Side-chain swaps in a minibinder against RhaS

The target was the L-rhamnose operon regulatory protein RhaS from Pseudomonadota.

Target sequence: MIYCHPERLNQCFADISEGRFTSGEFSHPVFSNHHLAAYFNRLFCAVTQSDALAAEEALLVIAAALAEIPHPPLAFPQDGIVRAREMIDDEPGSPLTLAELATEAGLSQYQLLRGFKRRTGLTPHAYLLQRRLLLARRLILAGDGLAEVADACGFADQSHMTRLFVRSFGYTPGSFSRQSA

Starting binder sequence: SFDYGANFNGPFGSSEEDAEDNAELKRLLQELFRKAAELFRLFDAYNRSGSSDEREDLRDQIDDVKAQMLDLIEKILDILERLTRRQRERRRQ

Backbone model:
């Protein structure tokens, strides 16, 4: 089966054509430098934590910056973003790609990334992480072991879950488990 | 200020099916970070240049590096999607 995503960057270029140029239409090379450095740091972190969706988001933003894609149009189909959000809500522990979410939304991957952020205030990855951490709390309250919780919620391992859990809630999963028992 | 060619130890998937893809992913990411460092160095040289001829040459080099990075990104994204699909399939069994 031939995978159809060789057109991912071509779709970014199609978004440029549809997005129209605004007055002053291209970023300076110097401007791209500061944005690129931040996203390369995000990519590095995502890869070291085995977080494929975060890596895809970072790579897509880097690609858009390198291709000098202007800001997308202001209007996006709102029904598609709701469907993508519901796909995350239905199985937050499932591995997901931007391509799958974009297909669900009927959007390009870049349109999905921008539109999801605009509508929800979060990137798809940030939203997925939020849903995974809420699932983790629920499973811990049900008495599941922390390694099993991390696996069920789609984290790379228990250490990865613990770091993100502490960042979000201010205490460890183990502390939460003991207090809830 | 980051070392974009640094080690990383986060393979996406640990199955034998994933081994070749993880090795290629590591190679492509290392190359991408090397190209990023080259790109930032070219940006610095461009900003310091006082010569129109030098700026034009640097712009051509920047464009070449950007094109190489876009090609790498496409390959990396293909691998990440493949690895993620296999992981999802294994979880559903």
């Amino acid at each position: 089966m031939i995978y159809c995503h060789p057109e991912r960057l071509n779709q970014c270029f199609a978004d440029i054509s549809e997005g129209r140029f605004t007055s002053g239409e291209f970023s300076h090379p110097v401007f791209s430098n500061h944005h690129l450095a931040a996203y390369f740091n995000r990519l590095f972190c995502a890869v070291t934590q085995s977080d494929a969706l975060a890596a895809e988001e970072a790579l897509l933003v880097i690609a858009a910056a390198l291709a000098e894609i202007p800001h997308p149009p202001l209007a996006f189909p709102q029904d598609g973003i709701v469907r993508a959000r519901e796909m995350i809500d239905d199985e937050p522990g499932s591995p997901l790609t931007l391509a799958e979410l974009a297909t669900e939304a009927g959007l390009s991957q870049y349109q999905l990334l921008r539109g999801f952020k605009r509508r929800t205030g979060l990137t798809p990855h940030a939203y997925l992480l939020q849903r995974r951490l809420l699932l983790a709390r629920r499973l811990i309250l049900a008495g599941d072991g922390l390694a099993e919780v991390a696996d069920a919620c789609g984290f790379a391992d228990q250490s990865h879950m613990t770091r993100l859990f502490v960042r979000s809630f201010g205490y460890t999963p183990g502390s939460f488990s003991r207090q809830s028992a | 200020s980051f070392d974009y060619g640094a080690n990383f130890n986060g393979p996406f998937g640990s199955s034998e099916e994933d081994a070749e893809d993880n090795a290629e992913l590591k190679r492509l990411l290392q190359e991408l970070f090397r190209k990023a460092a080259e790109l930032f160095r070219l940006f610095d040289a461009y900003n310091r240049s006082g010569s129109s001829d030098e700026r034009e040459d640097l712009r051509d080099q920047i464009d070449d590096v950007k094109a190489q990075m876009l090609d790498l990104i496409e390959k990396i994204l293909d691998i990440l999607e493949r690895l993620t699909r296999r992981q999802r399939e294994r979880r559903r069994q």

All structures here were computed rather than measured, so every effect on binding is a prediction.

Bearing the F40R swap, the binder was predicted to bind the target more strongly. In the binder's first helix, F40 had rested against target N33, L36 and A37, whereas the arginine only grazed N33. The gain came with less contact at this position, so the contacts did not explain it. F40R became the baseline.

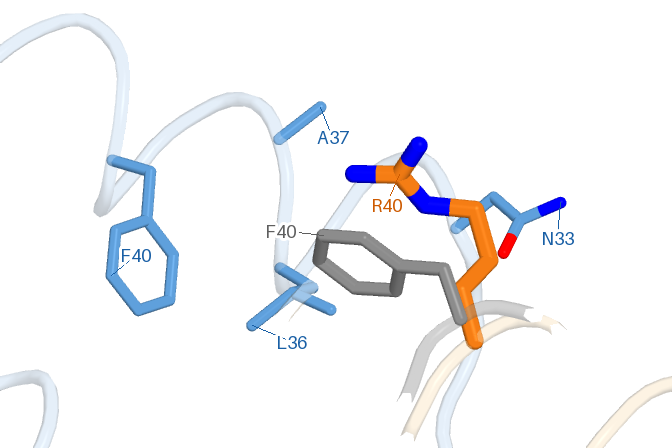
F40R near target N33, L36, A37 and F40, with the old side chain in gray, the new one in orange and target residues in blue. Dashes in these pictures mark polar contacts in a single prediction; some don't hold up in repeat predictions, and the text doesn't count them.

In the modeled complex, E81Q was an affinity-neutral change. Binder E81, in the second helix, had formed a salt bridge with target R8 and leaned on target T97. Glutamine, similar in size but uncharged, kept only the T97 contact, which suggested that the bridge contributed little. The swap was not kept.

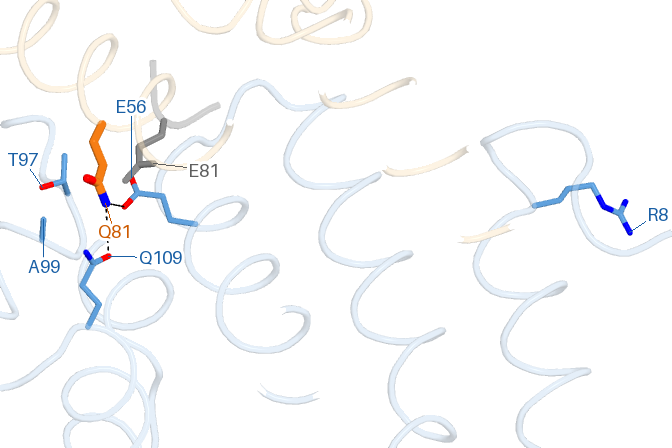
E81Q with target R8, E56, T97, A99 and Q109.

On this prediction, D63F/K66L/E74R/D78E would make binding far weaker. In the baseline's second helix, D63 had brushed target M1 and Y3, K66 had paired with target E68, E74 had lain against target P6, R8 and L9, and D78 had paired with R8. The variant could not be placed reliably on the target. Removing the lysine's charge and putting an arginine near target R8 were plausible causes, but neither was isolated, and the baseline stood.

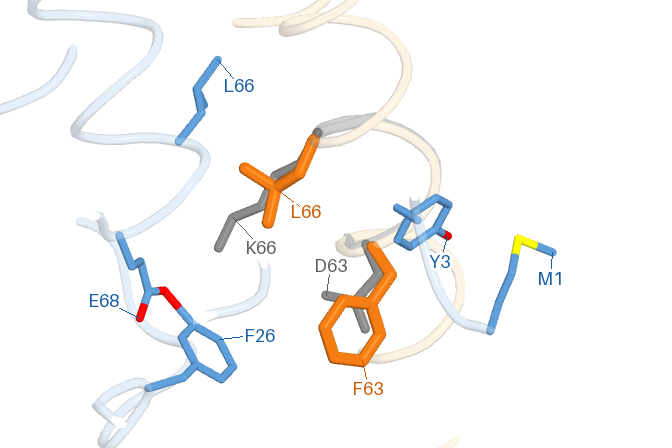
K66L and D63F laid onto the earlier pose, with target M1, Y3, F26, L66 and E68.

With F12I/F43D/E81D/R85E, the binder was expected to bind much less strongly. Binder F12, in the N-terminal loop, had covered target V47, S50 and A52, and F43, in the first helix, had met target V30 and F31. Neither replacement held a contact. In the second helix, salt bridges to target R8 and E100 gave way to like-charge pairings, binder D81 near target E56 and binder E85 near target E100, and the pose shifted. Lost aromatic packing and repulsion may both have contributed, and the set was dropped.

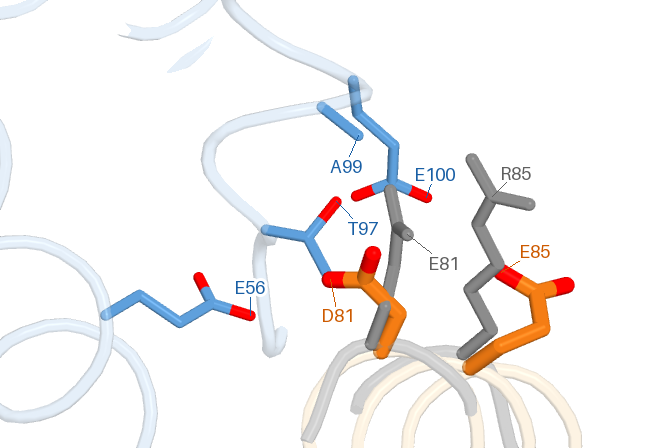
E81D and R85E with target E56, T97, A99 and E100, the old binder laid onto the new pose.

For the bound complex, A67V was computed to be an affinity-reducing change. Binder A67, in the second helix, had sat against target Y3, while valine made no lasting contact. A branched side chain is bulkier and less suited to a helix than alanine, and either property could have mattered. Alanine stayed.

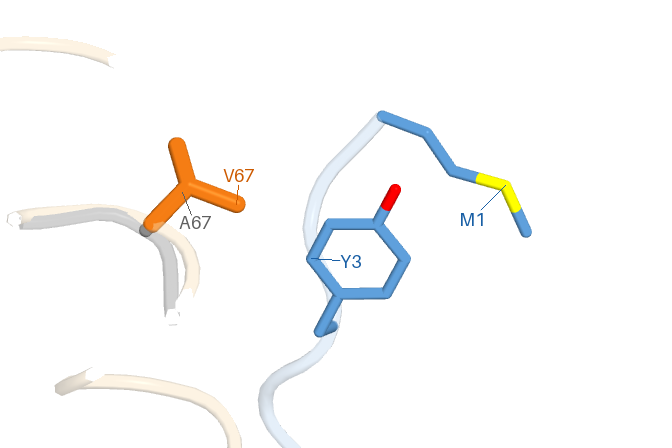
A67V with target M1 and Y3.

The prediction for L39V/D60M/I73E/R88N was far weaker binding. Binder L39, in the first helix, had only skimmed target L66, and D60, in the second, had no regular partner. Further along, I73 had nestled against target L59, I62 and A63, while R88 had hydrogen-bonded to the backbone of target P95 and paired with target E100. No dependable pose emerged. A charge facing that hydrophobic patch was a likely problem, though its effect could not be separated from the loss of R88 or the other swaps. None was retained.

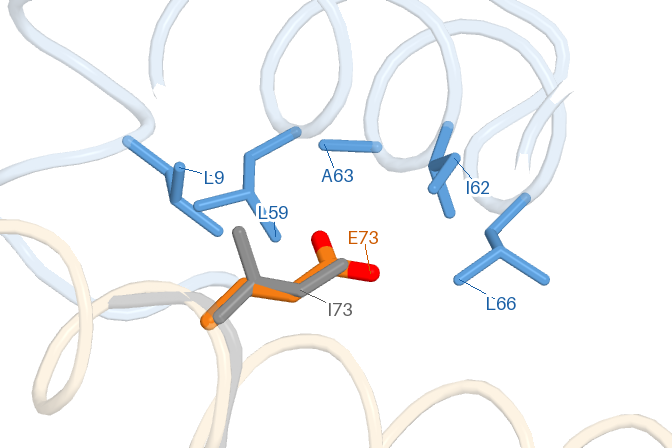
I73E laid onto the earlier pose, with target L9, L59, I62, A63 and L66.

Carrying L80W, the binder was modeled as binding much less strongly. Binder L80, in the second helix, had rested on target E56. Tryptophan also reached target V47, A52 and A55 and hydrogen-bonded to the A52 backbone. Elsewhere, binder E74 gained a hydrogen bond to the backbone of target L9, while binder F12 lost target S50. The large ring may have crowded the surface used by the binder's loop. Despite the added contacts, leucine remained in the baseline.

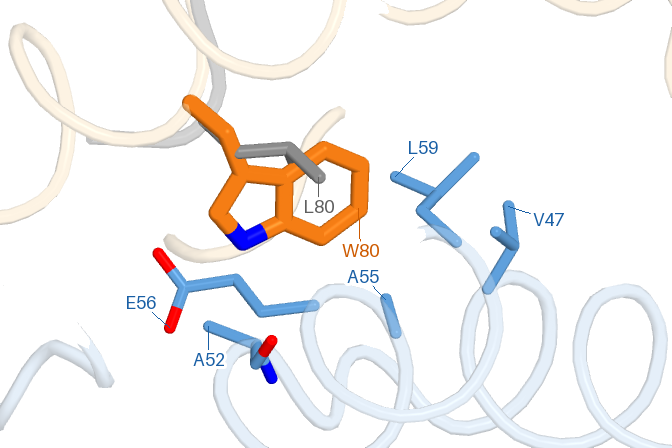
L80W with target V47, A52, A55, E56 and L59.

In the predicted complex, K66Y was a strongly affinity-reducing change. The binder's lysine had formed a salt bridge with target E68, and tyrosine lay against target L66 instead. Binder I62 picked up target F26, but binder F43 lost target F31 and binder M69 lost target F40. The cost probably reflected both the missing charge pair and the disturbed packing nearby. Lysine was kept.

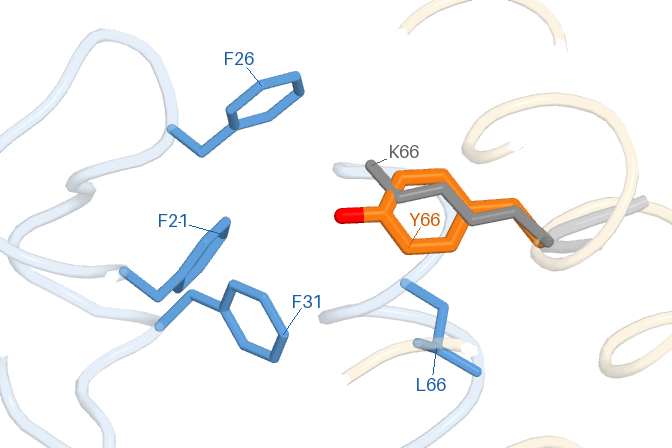
K66Y with target F21, F26, F31 and L66, the old binder laid onto the new pose.

As computed, F2E would make binding weaker. Binder F2, in the N-terminal loop, had packed against target F44, and glutamate found no stable partner. The pose moved, and the backbone of binder G10 gained a hydrogen bond to target S50. That bond apparently did not make up for the lost aromatic contact, and the baseline was unchanged.

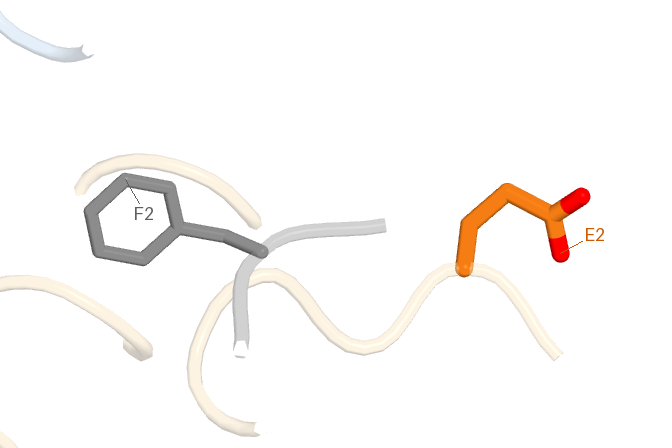
F2E, the old binder laid onto the new pose, with no target residue near enough to draw.

Bearing R85H, the binder was predicted to hold the target less strongly. Binder R85, in the second helix, had made a salt bridge with target E100. Histidine scarcely reached that residue, and the pose shifted. Being shorter and mostly uncharged, it was probably a poor partner for the carboxylate. Arginine stayed.

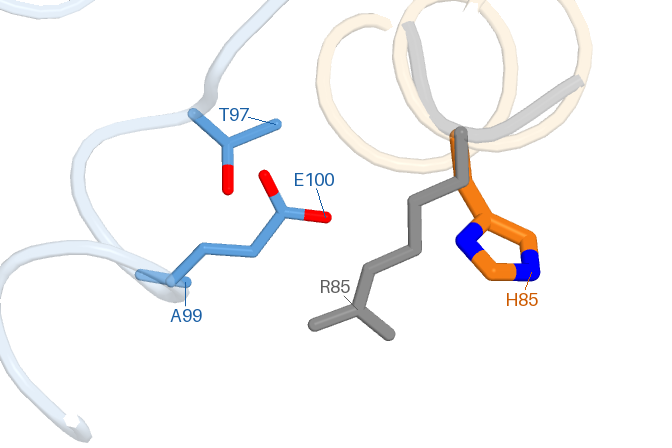
R85H with target T97, A99 and E100.

For the binder on its target, E81R was a predicted affinity-reducing change. Arginine kept the contact with target T97 and hydrogen-bonded to target Q109, but the bridge to target R8 was gone. The binder shifted, bringing its K66 against target L66. Since glutamine had given up the same bridge at no evident cost, the likelier trouble was extra length or a positive charge near R8. The swap was set aside.

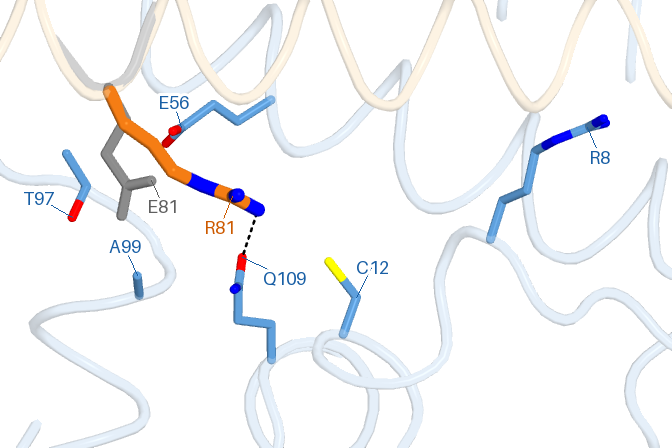
E81R with target R8, C12, E56, T97, A99 and Q109.

On this prediction, L80H would make binding far weaker. Histidine touched target A52 as well as leucine's partner, E56, and the pose changed. Binder F2 and Y4 gained target A52 and S50, respectively, while binder F12 lost A52 and binder E81 lost target T97. As with tryptophan, a ring here came with altered loop contacts, suggesting that an aliphatic side chain fitted better. L80 was retained.

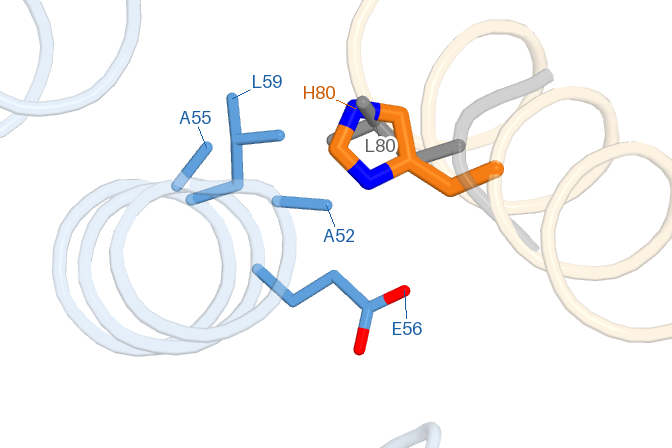
L80H with target A52, A55, E56 and L59.

With Y4F/R40F/D63N/E74A, the binder was expected to bind more strongly. In the loop, Y4 had touched target V47, and phenylalanine added target F44. Binder position 40 returned to phenylalanine, trading a glancing contact with target N33 for packing against target L36 and A37. Binder N63 brushed target G24, E25 and F26 where aspartate had brushed M1 and Y3, and binder A74 kept target R8 and L9 but not P6. Binder K66 also gained target L66, and binder L70 gained target F21. Better hydrophobic packing was a reasonable explanation, but no single swap could be credited, least of all R40F, whose reverse had helped earlier. The whole set was carried forward as the baseline.

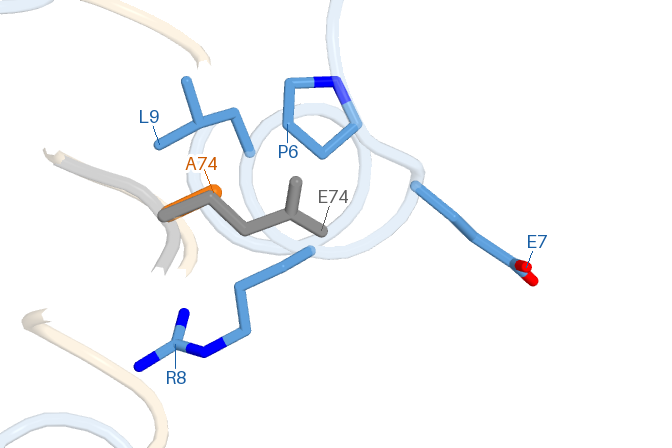
E74A with target P6, E7, R8 and L9.

In the modeled complex, F40N was an affinity-reducing change. The binder's phenylalanine had lain on target L36 and A37, whereas asparagine held no contact. Binder L29 gained target L43, and binder A74 lost target R8. Lost packing could not be the whole story, because arginine had done well here with little contact. Asparagine's short side chain and poor helix propensity might account for the difference. Phenylalanine stayed.

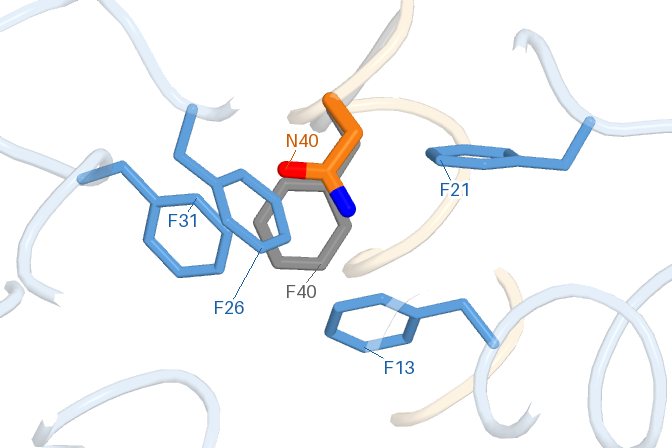
F40N with target F13, F21, F26 and F31, the old binder laid onto the new pose.

The prediction for A67Y was weaker binding. In this baseline, binder A67 had only grazed target C4, and tyrosine found no steady partner. Binder L70 lost target L9 and F21, and binder A74 also lost L9. Together with the valine result, this suggested that a small residue at 67 let neighboring turns of the helix settle against the target. The swap was dropped.

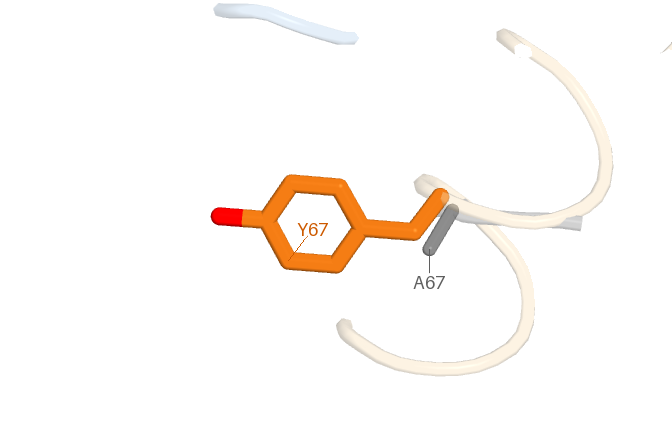
A67Y, the old binder laid onto the new pose, with no target residue near enough to draw.

Bearing R59K, the binder was computed to bind with about the same strength. Binder R59, in the second helix, had formed a salt bridge with target E25, while lysine lay against target P29. Either the bridge mattered little or the new contact offset its loss. The baseline kept arginine.

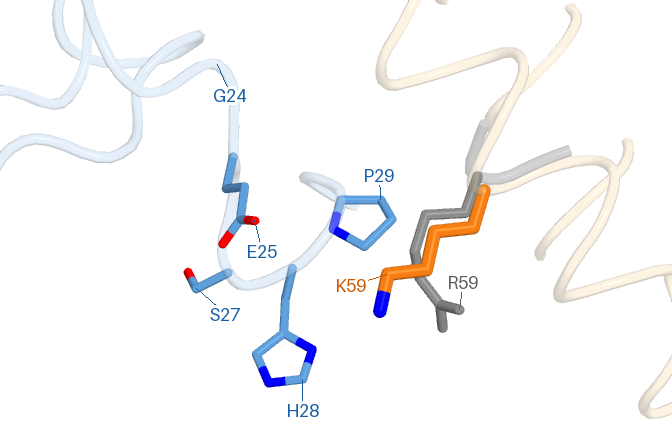
R59K with target G24, E25, S27, H28 and P29.

For the bound complex, A36M/L77F/T84W/R88D was predicted to be a strongly affinity-reducing change. In the binder's first helix, M36 met target F40 as alanine had. In the second, F77 added target L9 and L60 to leucine's partners, R8, E56 and L59. Binder W84, however, kept target T97 while losing P95 and L96, and binder D88 lost both the hydrogen bond to the P95 backbone and the bridge to target E100. Binder P11 and R59 gained target A52 and F26, respectively, while binder A74 and D78 lost packing against R8 and binder I76 lost L59. Disruption around target P95 was a plausible but unisolated cause. The baseline stood.

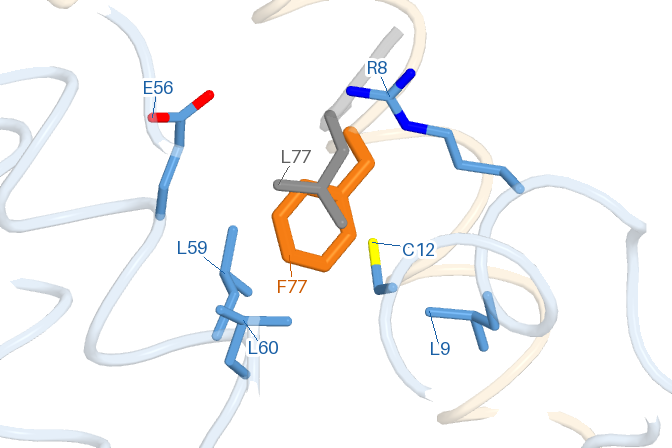
L77F with target R8, L9, C12, E56, L59 and L60.

As modeled, F4M/L29W/I73M/T84M would make binding far weaker. Binder M4 kept target F44 but lost V47, and W29, in the first helix, spread from V47 onto target L43, A55 and L59. Binder M73 kept isoleucine's partners, while binder M84 exchanged target L96 for A52. Binder F40, F43 and L70 gained target F40, N33 and F13, respectively, but binder L32, L70 and A74 lost target F40, F21 and L9. The new shapes may have unsettled a close fit, though the contacts singled out no swap. The set was not kept.

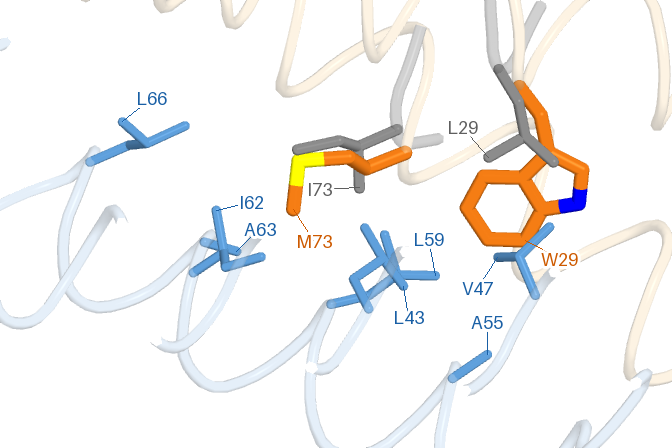
I73M and L29W with target L43, V47, A55, L59, I62, A63 and L66.

The best design overall was the baseline produced by Y4F/R40F/D63N/E74A. Because position 40 had reverted, it differed from the start only by Y4F/D63N/E74A. It was predicted to bind more strongly than the starting binder, and its interface was modeled with confidence.

Final binder sequence: SFDFGANFNGPFGSSEEDAEDNAELKRLLQELFRKAAELFRLFDAYNRSGSSDEREDLRDQINDVKAQMLDLIAKILDILERLTRRQRERRRQ

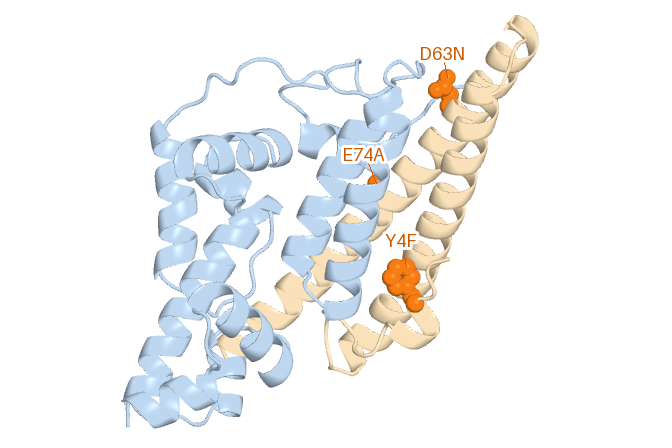
The whole final complex, with the target in pale blue, the binder in pale orange and the side chains that differ from the start as orange spheres.

The predictions favored a broad hydrophobic face with polar contacts around it. In the binder's loop, F2, F4, F8 and F12 covered target F44, V47 and A52. In the first helix, L29, L32, F33 and A36 met target F40, L43, F44 and V47. In the second, the aliphatic M69, L70, I73, I76, L77 and L80 followed the target from A52 to L66. Binder T84, Q87, R88 and R91 gathered around target P95, with the arginines hydrogen-bonding to the target backbone. Most of these positions were never swapped alone, so their roles rested mainly on the modeled contacts.

The single swaps favored, on the binder, phenylalanine at 2, a small alanine at 67, leucine at 80 and a positive K66 facing target E68. They also favored arginine at 85, although its bridge to target E100 was not among the final contacts. Position 59 tolerated lysine, position 81 tolerated glutamine but not arginine, and position 40 remained unsettled between arginine and phenylalanine, with asparagine disfavored. The predictions argued against rings at binder positions 66, 67 and 80 and an acid at 2, and, from combined swaps only, against acids at 43, 73, 85 and 88. Larger side chains that touched more of the target repeatedly came with lost contacts elsewhere and weaker predicted binding.